The target is NinB, a protein from a viral metagenome, and the sequence used here may be just one domain of it. The site to be covered is a mostly helical surface with short connecting loops, offering a mixture of polar, charged and hydrophobic side chains. The binder is a 73-residue minibinder. All the structures and binding effects described here are predicted by computation, and none has been measured.

Target sequence: MKLIVRNQDDLTRFITLIKDRAIKPGKKYVAEFRQLSEKRTLDQNALFHLWCNVIEQETGQPADDVKEYIKQKFMLAVTKEIFDLDVPVWRTRDLNTVEFGVLLDNFKGWALDTLGIPLLTLEDKNFMEFYETYK

Starting binder sequence: QRIDFFDLEGGVPPFEDREERREFFRLRREATEAINRNPSLAPAAAEELRRIARSPEWREEFRRLIAEARALQ

The starting design meets the site with two elements. In an N-terminal loop, binder F5, F6, D7 and V12 lie against the target, with F6 touching target Q61, D65, V66, Y69 and W110. The first helix adds binder R18, R21, R22, F25 and R29, mostly facing the target stretch from Q57 to G60. Each candidate is built from the best design so far, called the parent, and compared with it. Substitutions always refer to the binder.

The first candidate, F5Y, ranks lower than the parent. Binder F5 sits in the loop and packs against target T59 and Q61. Tyrosine keeps the ring and adds only a hydroxyl, yet the complex can no longer be modelled reliably. The ring tip may have no room or no partner for that hydroxyl, though there are no dependable new contacts to check this against.

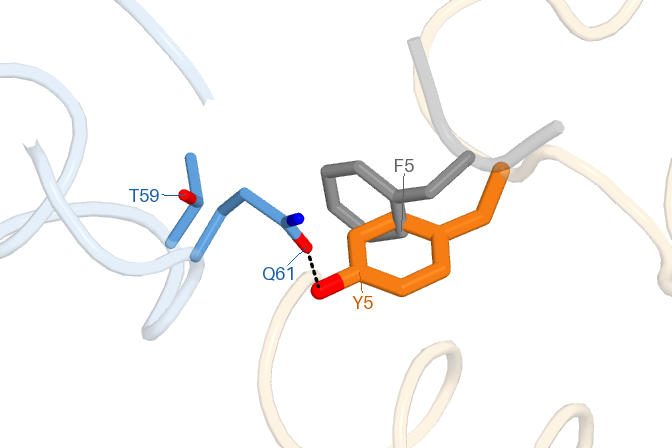
F5Y beside target T59 and Q61, with the old side chain in gray, the new one in orange and target residues in blue. Each close-up shows one of several predicted models, with close polar atoms joined by dashes; the text counts only contacts that most of the models share.

With V12F, predicted affinity falls. In the parent, this loop valine rests on target L115. Phenylalanine keeps that contact and spreads onto target T114 and G116, while binder R21 gains a hydrogen bond to the target G116 backbone. These additions do not explain the decline, a reminder that touching more of the target need not mean fitting it better. Valine stays.

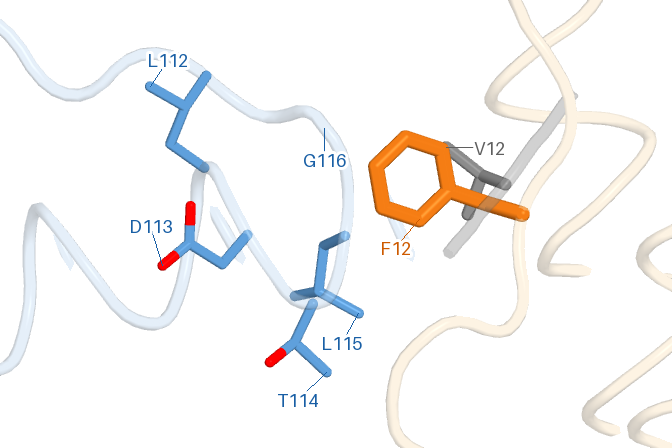
V12F with the target stretch from L112 to G116.

F25T is computed to be strongly unfavorable. From the first helix, binder F25 lies across target T59 and L115, bridging two segments that are far apart in sequence. With threonine, the binder's placement becomes uncertain. A short, partly polar side chain probably cannot cover the same nonpolar surface, and its beta-branching also suits a helix poorly.

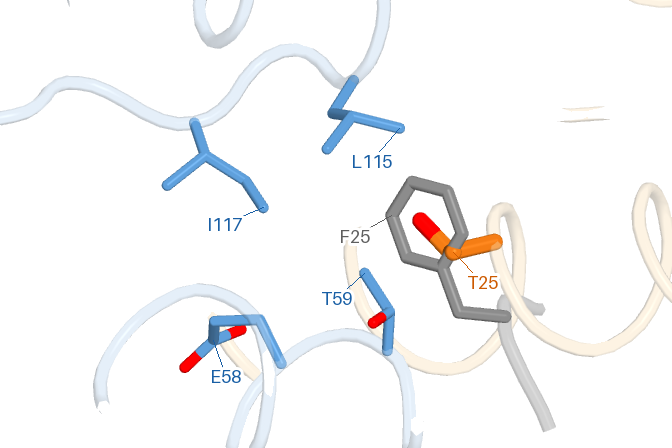
F25T with target E58, T59, L115 and I117.

The pair D7P+R18I ranks far lower. Binder D7, in the loop, packs against target Y69 and hydrogen bonds to it. Binder R18, in the first helix, packs on target E58 and Y134 and forms a salt bridge with that glutamate. Neither proline nor isoleucine has a side chain capable of those polar interactions, and no trustworthy complex emerges. Either substitution could be responsible, or both.

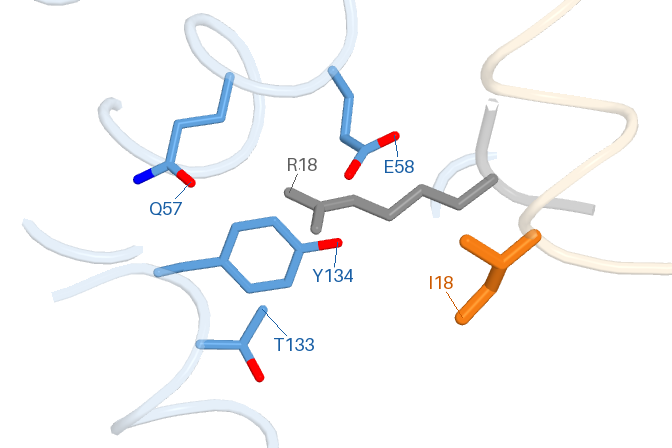
R18I with target Q57, E58, T133 and Y134.

R22D makes predicted affinity fall sharply. This arginine of the first helix lies along target E58 and donates a hydrogen bond to the backbone of target Q57. Aspartate is much shorter, cannot donate that bond and brings a negative charge near a glutamate. Repulsion on top of lost contacts is a plausible reading, although the candidate has no reliable docked structure to confirm it.

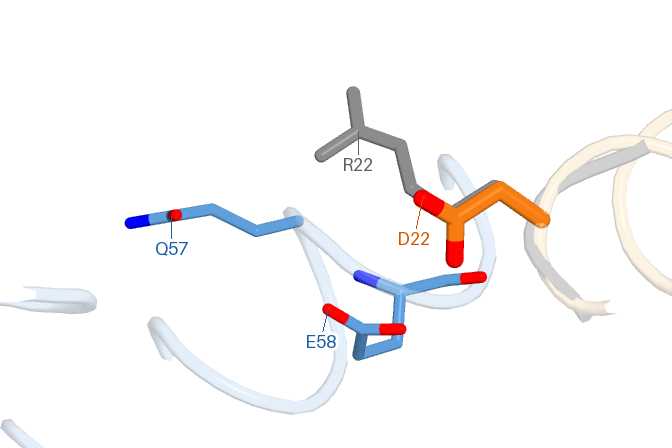
R22D, laid onto the earlier design's pose, with target Q57 and E58.

F5H+G11H ranks about level with the parent. Binder H5 trades the phenylalanine's packing for a hydrogen bond to target Q61, while loop position 11 makes no lasting contact as either glycine or histidine. Elsewhere, binder D4 settles on target Y69, the backbone of binder F6 hydrogen bonds to target W110, and binder D7 forms a salt bridge with target K73. Binder R22, however, stops packing on target E58. The gains and losses may cancel, but the two histidines cannot be judged separately. Neither is carried forward.

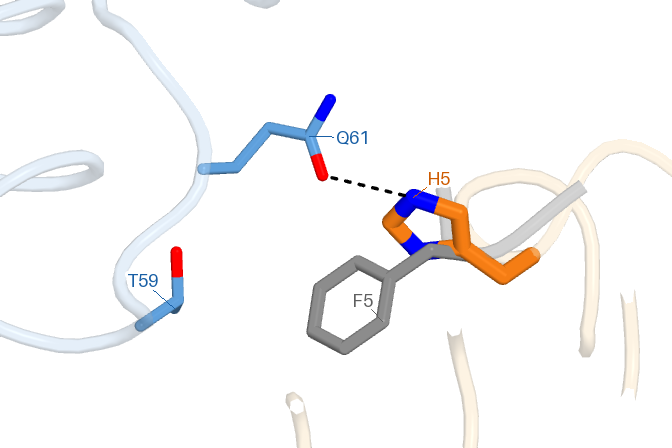
F5H with target T59 and Q61.

For R21H, the computed effect is strongly unfavorable. Binder R21 reaches from the first helix to form a salt bridge with target E58. Histidine is shorter and mostly uncharged at neutral pH, so it is unlikely to sustain that pairing. The prediction no longer settles on a dependable binding arrangement.

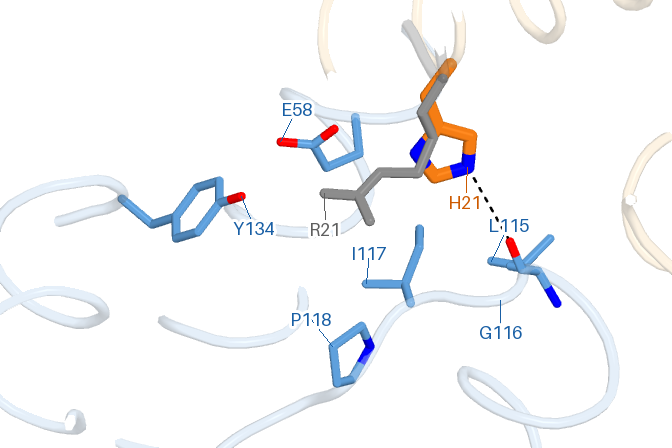
R21H with target E58, Y134 and the stretch from L115 to P118.

F25R ranks far below the parent. Arginine has the length that threonine lacked, but it replaces the ring lying on target T59 and L115 with a flexible chain ending in a charge. Again the binder cannot be placed with any certainty. Even with target E58 nearby, this position seems to call for nonpolar packing more than for another positive group.

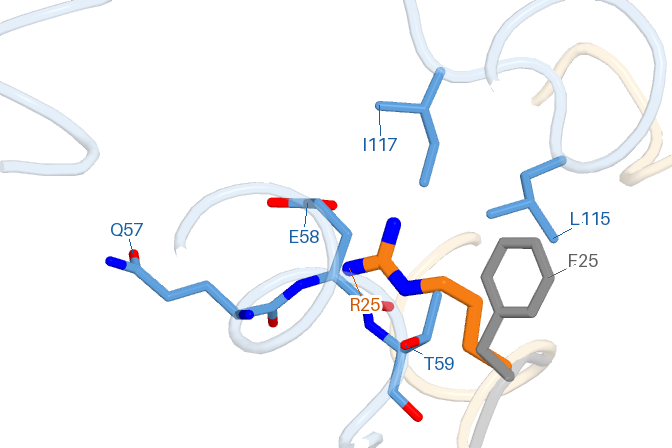
F25R, laid onto the earlier design's pose, with target Q57, E58, T59, L115 and I117.

Predicted affinity falls with R22I, though less steeply than with R22D. Isoleucine still packs against target E58 but loses the hydrogen bond to the target Q57 backbone. Together, the two candidates suggest that an uncharged side chain can do part of this arginine's job, while the polar reach to the backbone has value of its own.

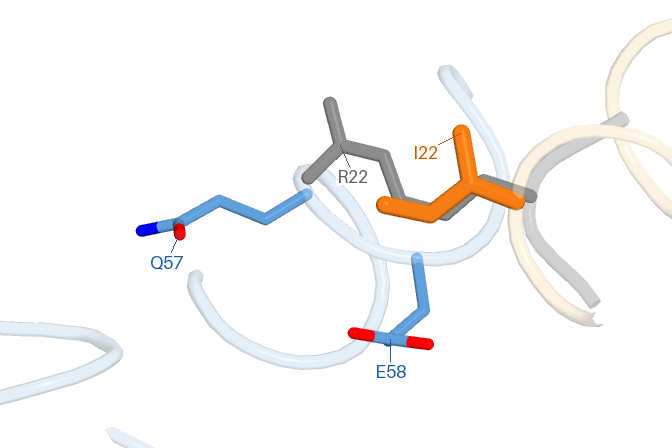
R22I with target Q57 and E58.

G11A is computed to be favorable. The loop glycine has no persistent contact with the target, and alanine only grazes target T114. So light a touch is a thin explanation. Alanine also narrows the conformations open to the backbone, which might help hold the loop in its bound shape. The earlier histidine here came with a second substitution, so it cannot test that idea. This candidate becomes the parent.

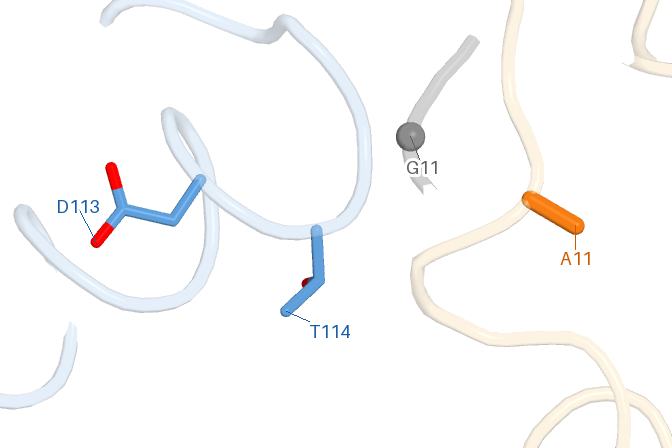
G11A with target D113 and T114.

With F5D, predicted affinity drops a long way. In the current parent, binder F5 packs on target L115 as well as T59 and Q61, whereas aspartate holds no stable contact. Binder F6 picks up target L115 and a backbone hydrogen bond to target Y69, and binder D4 packs on that tyrosine. Meanwhile, binder E9 loses its hydrogen bonds to target Y69 and W110, and binder R22 its packing on target E58. Taken with the tyrosine and histidine candidates, this suggests that a compact, uncharged ring at position 5 helps seat the whole loop.

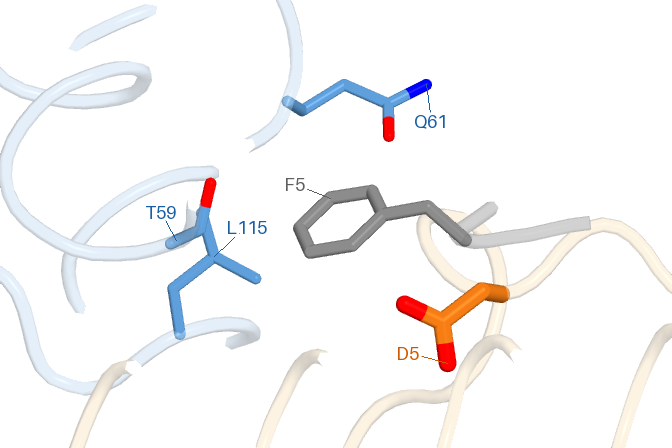
F5D with target T59, Q61 and L115.

E57N ranks higher than the parent. Binder position 57 lies in a loop away from the interface, where neither glutamate nor asparagine keeps any contact with the target. The substitution removes a negative charge and may alter local backbone preferences, but the contacts do not account for the gain. It is carried forward alongside G11A.

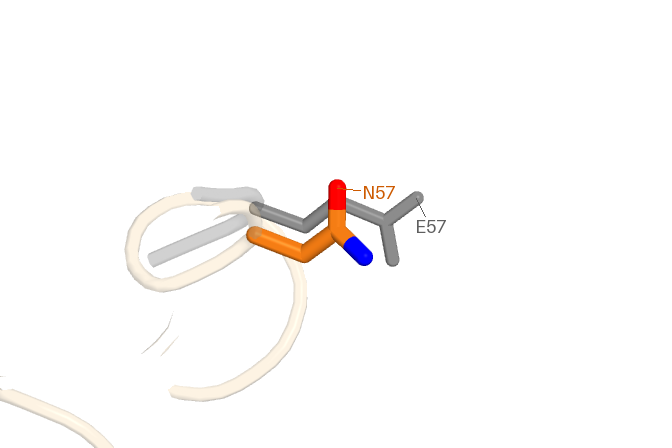
E57N, with no target residue close enough to be drawn.

F15W is computed to be highly unfavorable. Binder F15, in the loop before the first helix, only brushes target L115 and G116. Tryptophan packs on that glycine and hydrogen bonds to the L115 backbone. At the same time, binder R21 loses the hydrogen bond it makes to the target G116 backbone in this parent, while gaining packing on target E58. The larger ring may be crowding the arginine out of a more valuable arrangement. Phenylalanine is retained.

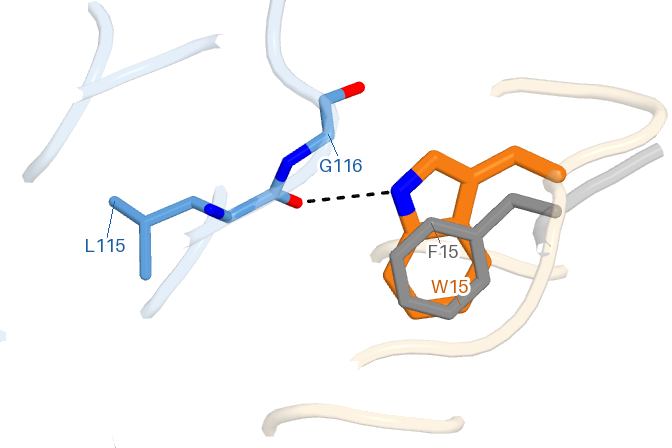
F15W with target L115 and G116.

Predicted affinity rises with D4S+A53G. Binder D4, in the N-terminal loop, makes only a glancing contact with target Q61, and serine has no lasting one. Position 53, in the second helix, is out of contact as either residue. Binder E9 and V12 also stop packing on target T114, so the contacts offer no explanation for the improvement. Both substitutions pass into the new parent, and neither can take the credit alone.

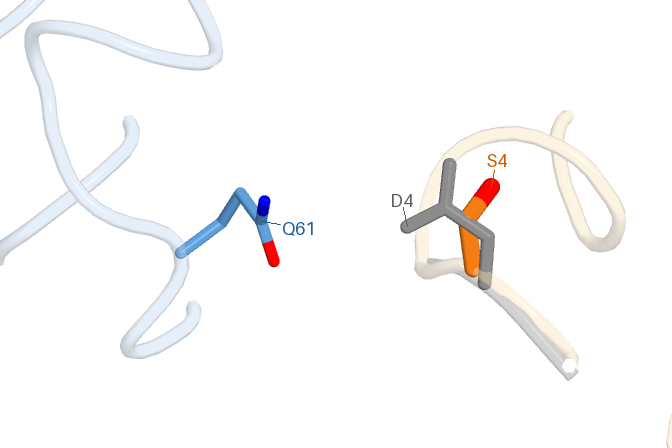
D4S with target Q61.

F25M ranks much lower. Methionine is hydrophobic and fairly long, a reasonable stand-in for the ring on target T59 and L115, yet it too leaves the bound arrangement unresolved. Alongside the threonine and arginine results, this implies that hydrophobicity alone is insufficient and that the broad, rigid face of phenylalanine matters.

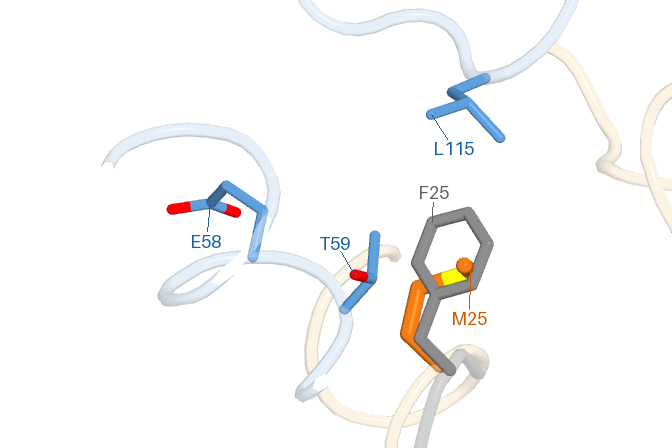
F25M with target E58, T59 and L115.

With R21K, predicted affinity falls steeply. In this parent, binder R21 forms a salt bridge with target E58, hydrogen bonds to the target G116 backbone and packs on target I117. Lysine keeps only the backbone bond. Binder R18 also loses a hydrogen bond to target Y134, and binder R22 its packing on target E58. Positive charge alone is apparently not enough: arginine's wide guanidinium group can engage both partners at once, which lysine, and presumably histidine, cannot match here.

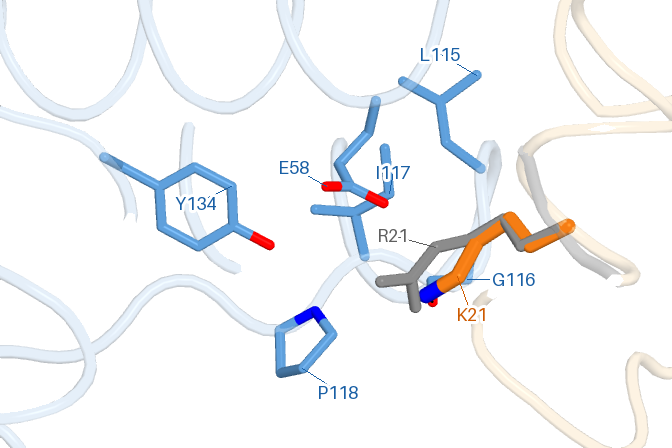
R21K with target E58, Y134 and the stretch from L115 to P118.

The best design overall carries D4S+G11A+A53G+E57N. It ranks far higher than the starting design, and its interface is predicted with confidence.

Final binder sequence: QRISFFDLEGAVPPFEDREERREFFRLRREATEAINRNPSLAPAAAEELRRIGRSPNWREEFRRLIAEARALQ

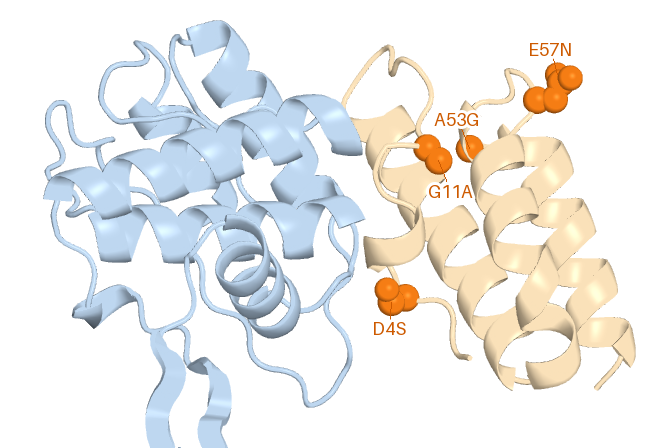
The whole final complex, with the target in pale blue, the binder in pale orange and the side chains that differ from the start as orange spheres.

For this target, the predictions favor a binder that combines aromatic packing with a cluster of arginines. Phenylalanine is preferred at binder positions 25 and 5, both covering target T59 and L115, with F5 also touching target Q61. Binder R18, R21 and R22 all form salt bridges with target E58 in the final model, and each has a second anchor: target Y134, the G116 backbone and the Q57 backbone, respectively. The case for arginine is direct at positions 21 and 22, whereas R18 was only replaced as part of a pair.

Several other modelled contacts were never tested by substitution. Binder F6 packs on target Q61, D65, V66, Y69 and W110, and binder E9 bonds to target Y69, W110 and K73. Binder G10 and R29 hydrogen bond to the backbones of target T114 and T59, respectively.

The predictions argue against acidic residues at binder positions 5 and 22, against tyrosine at 5, and against extra bulk at 12 and 15. Even the conservative exchanges R21K and F25M are computed to be costly. The predicted gains come from leaving these main contacts in place and making small substitutions at the edge of the interface or beyond it.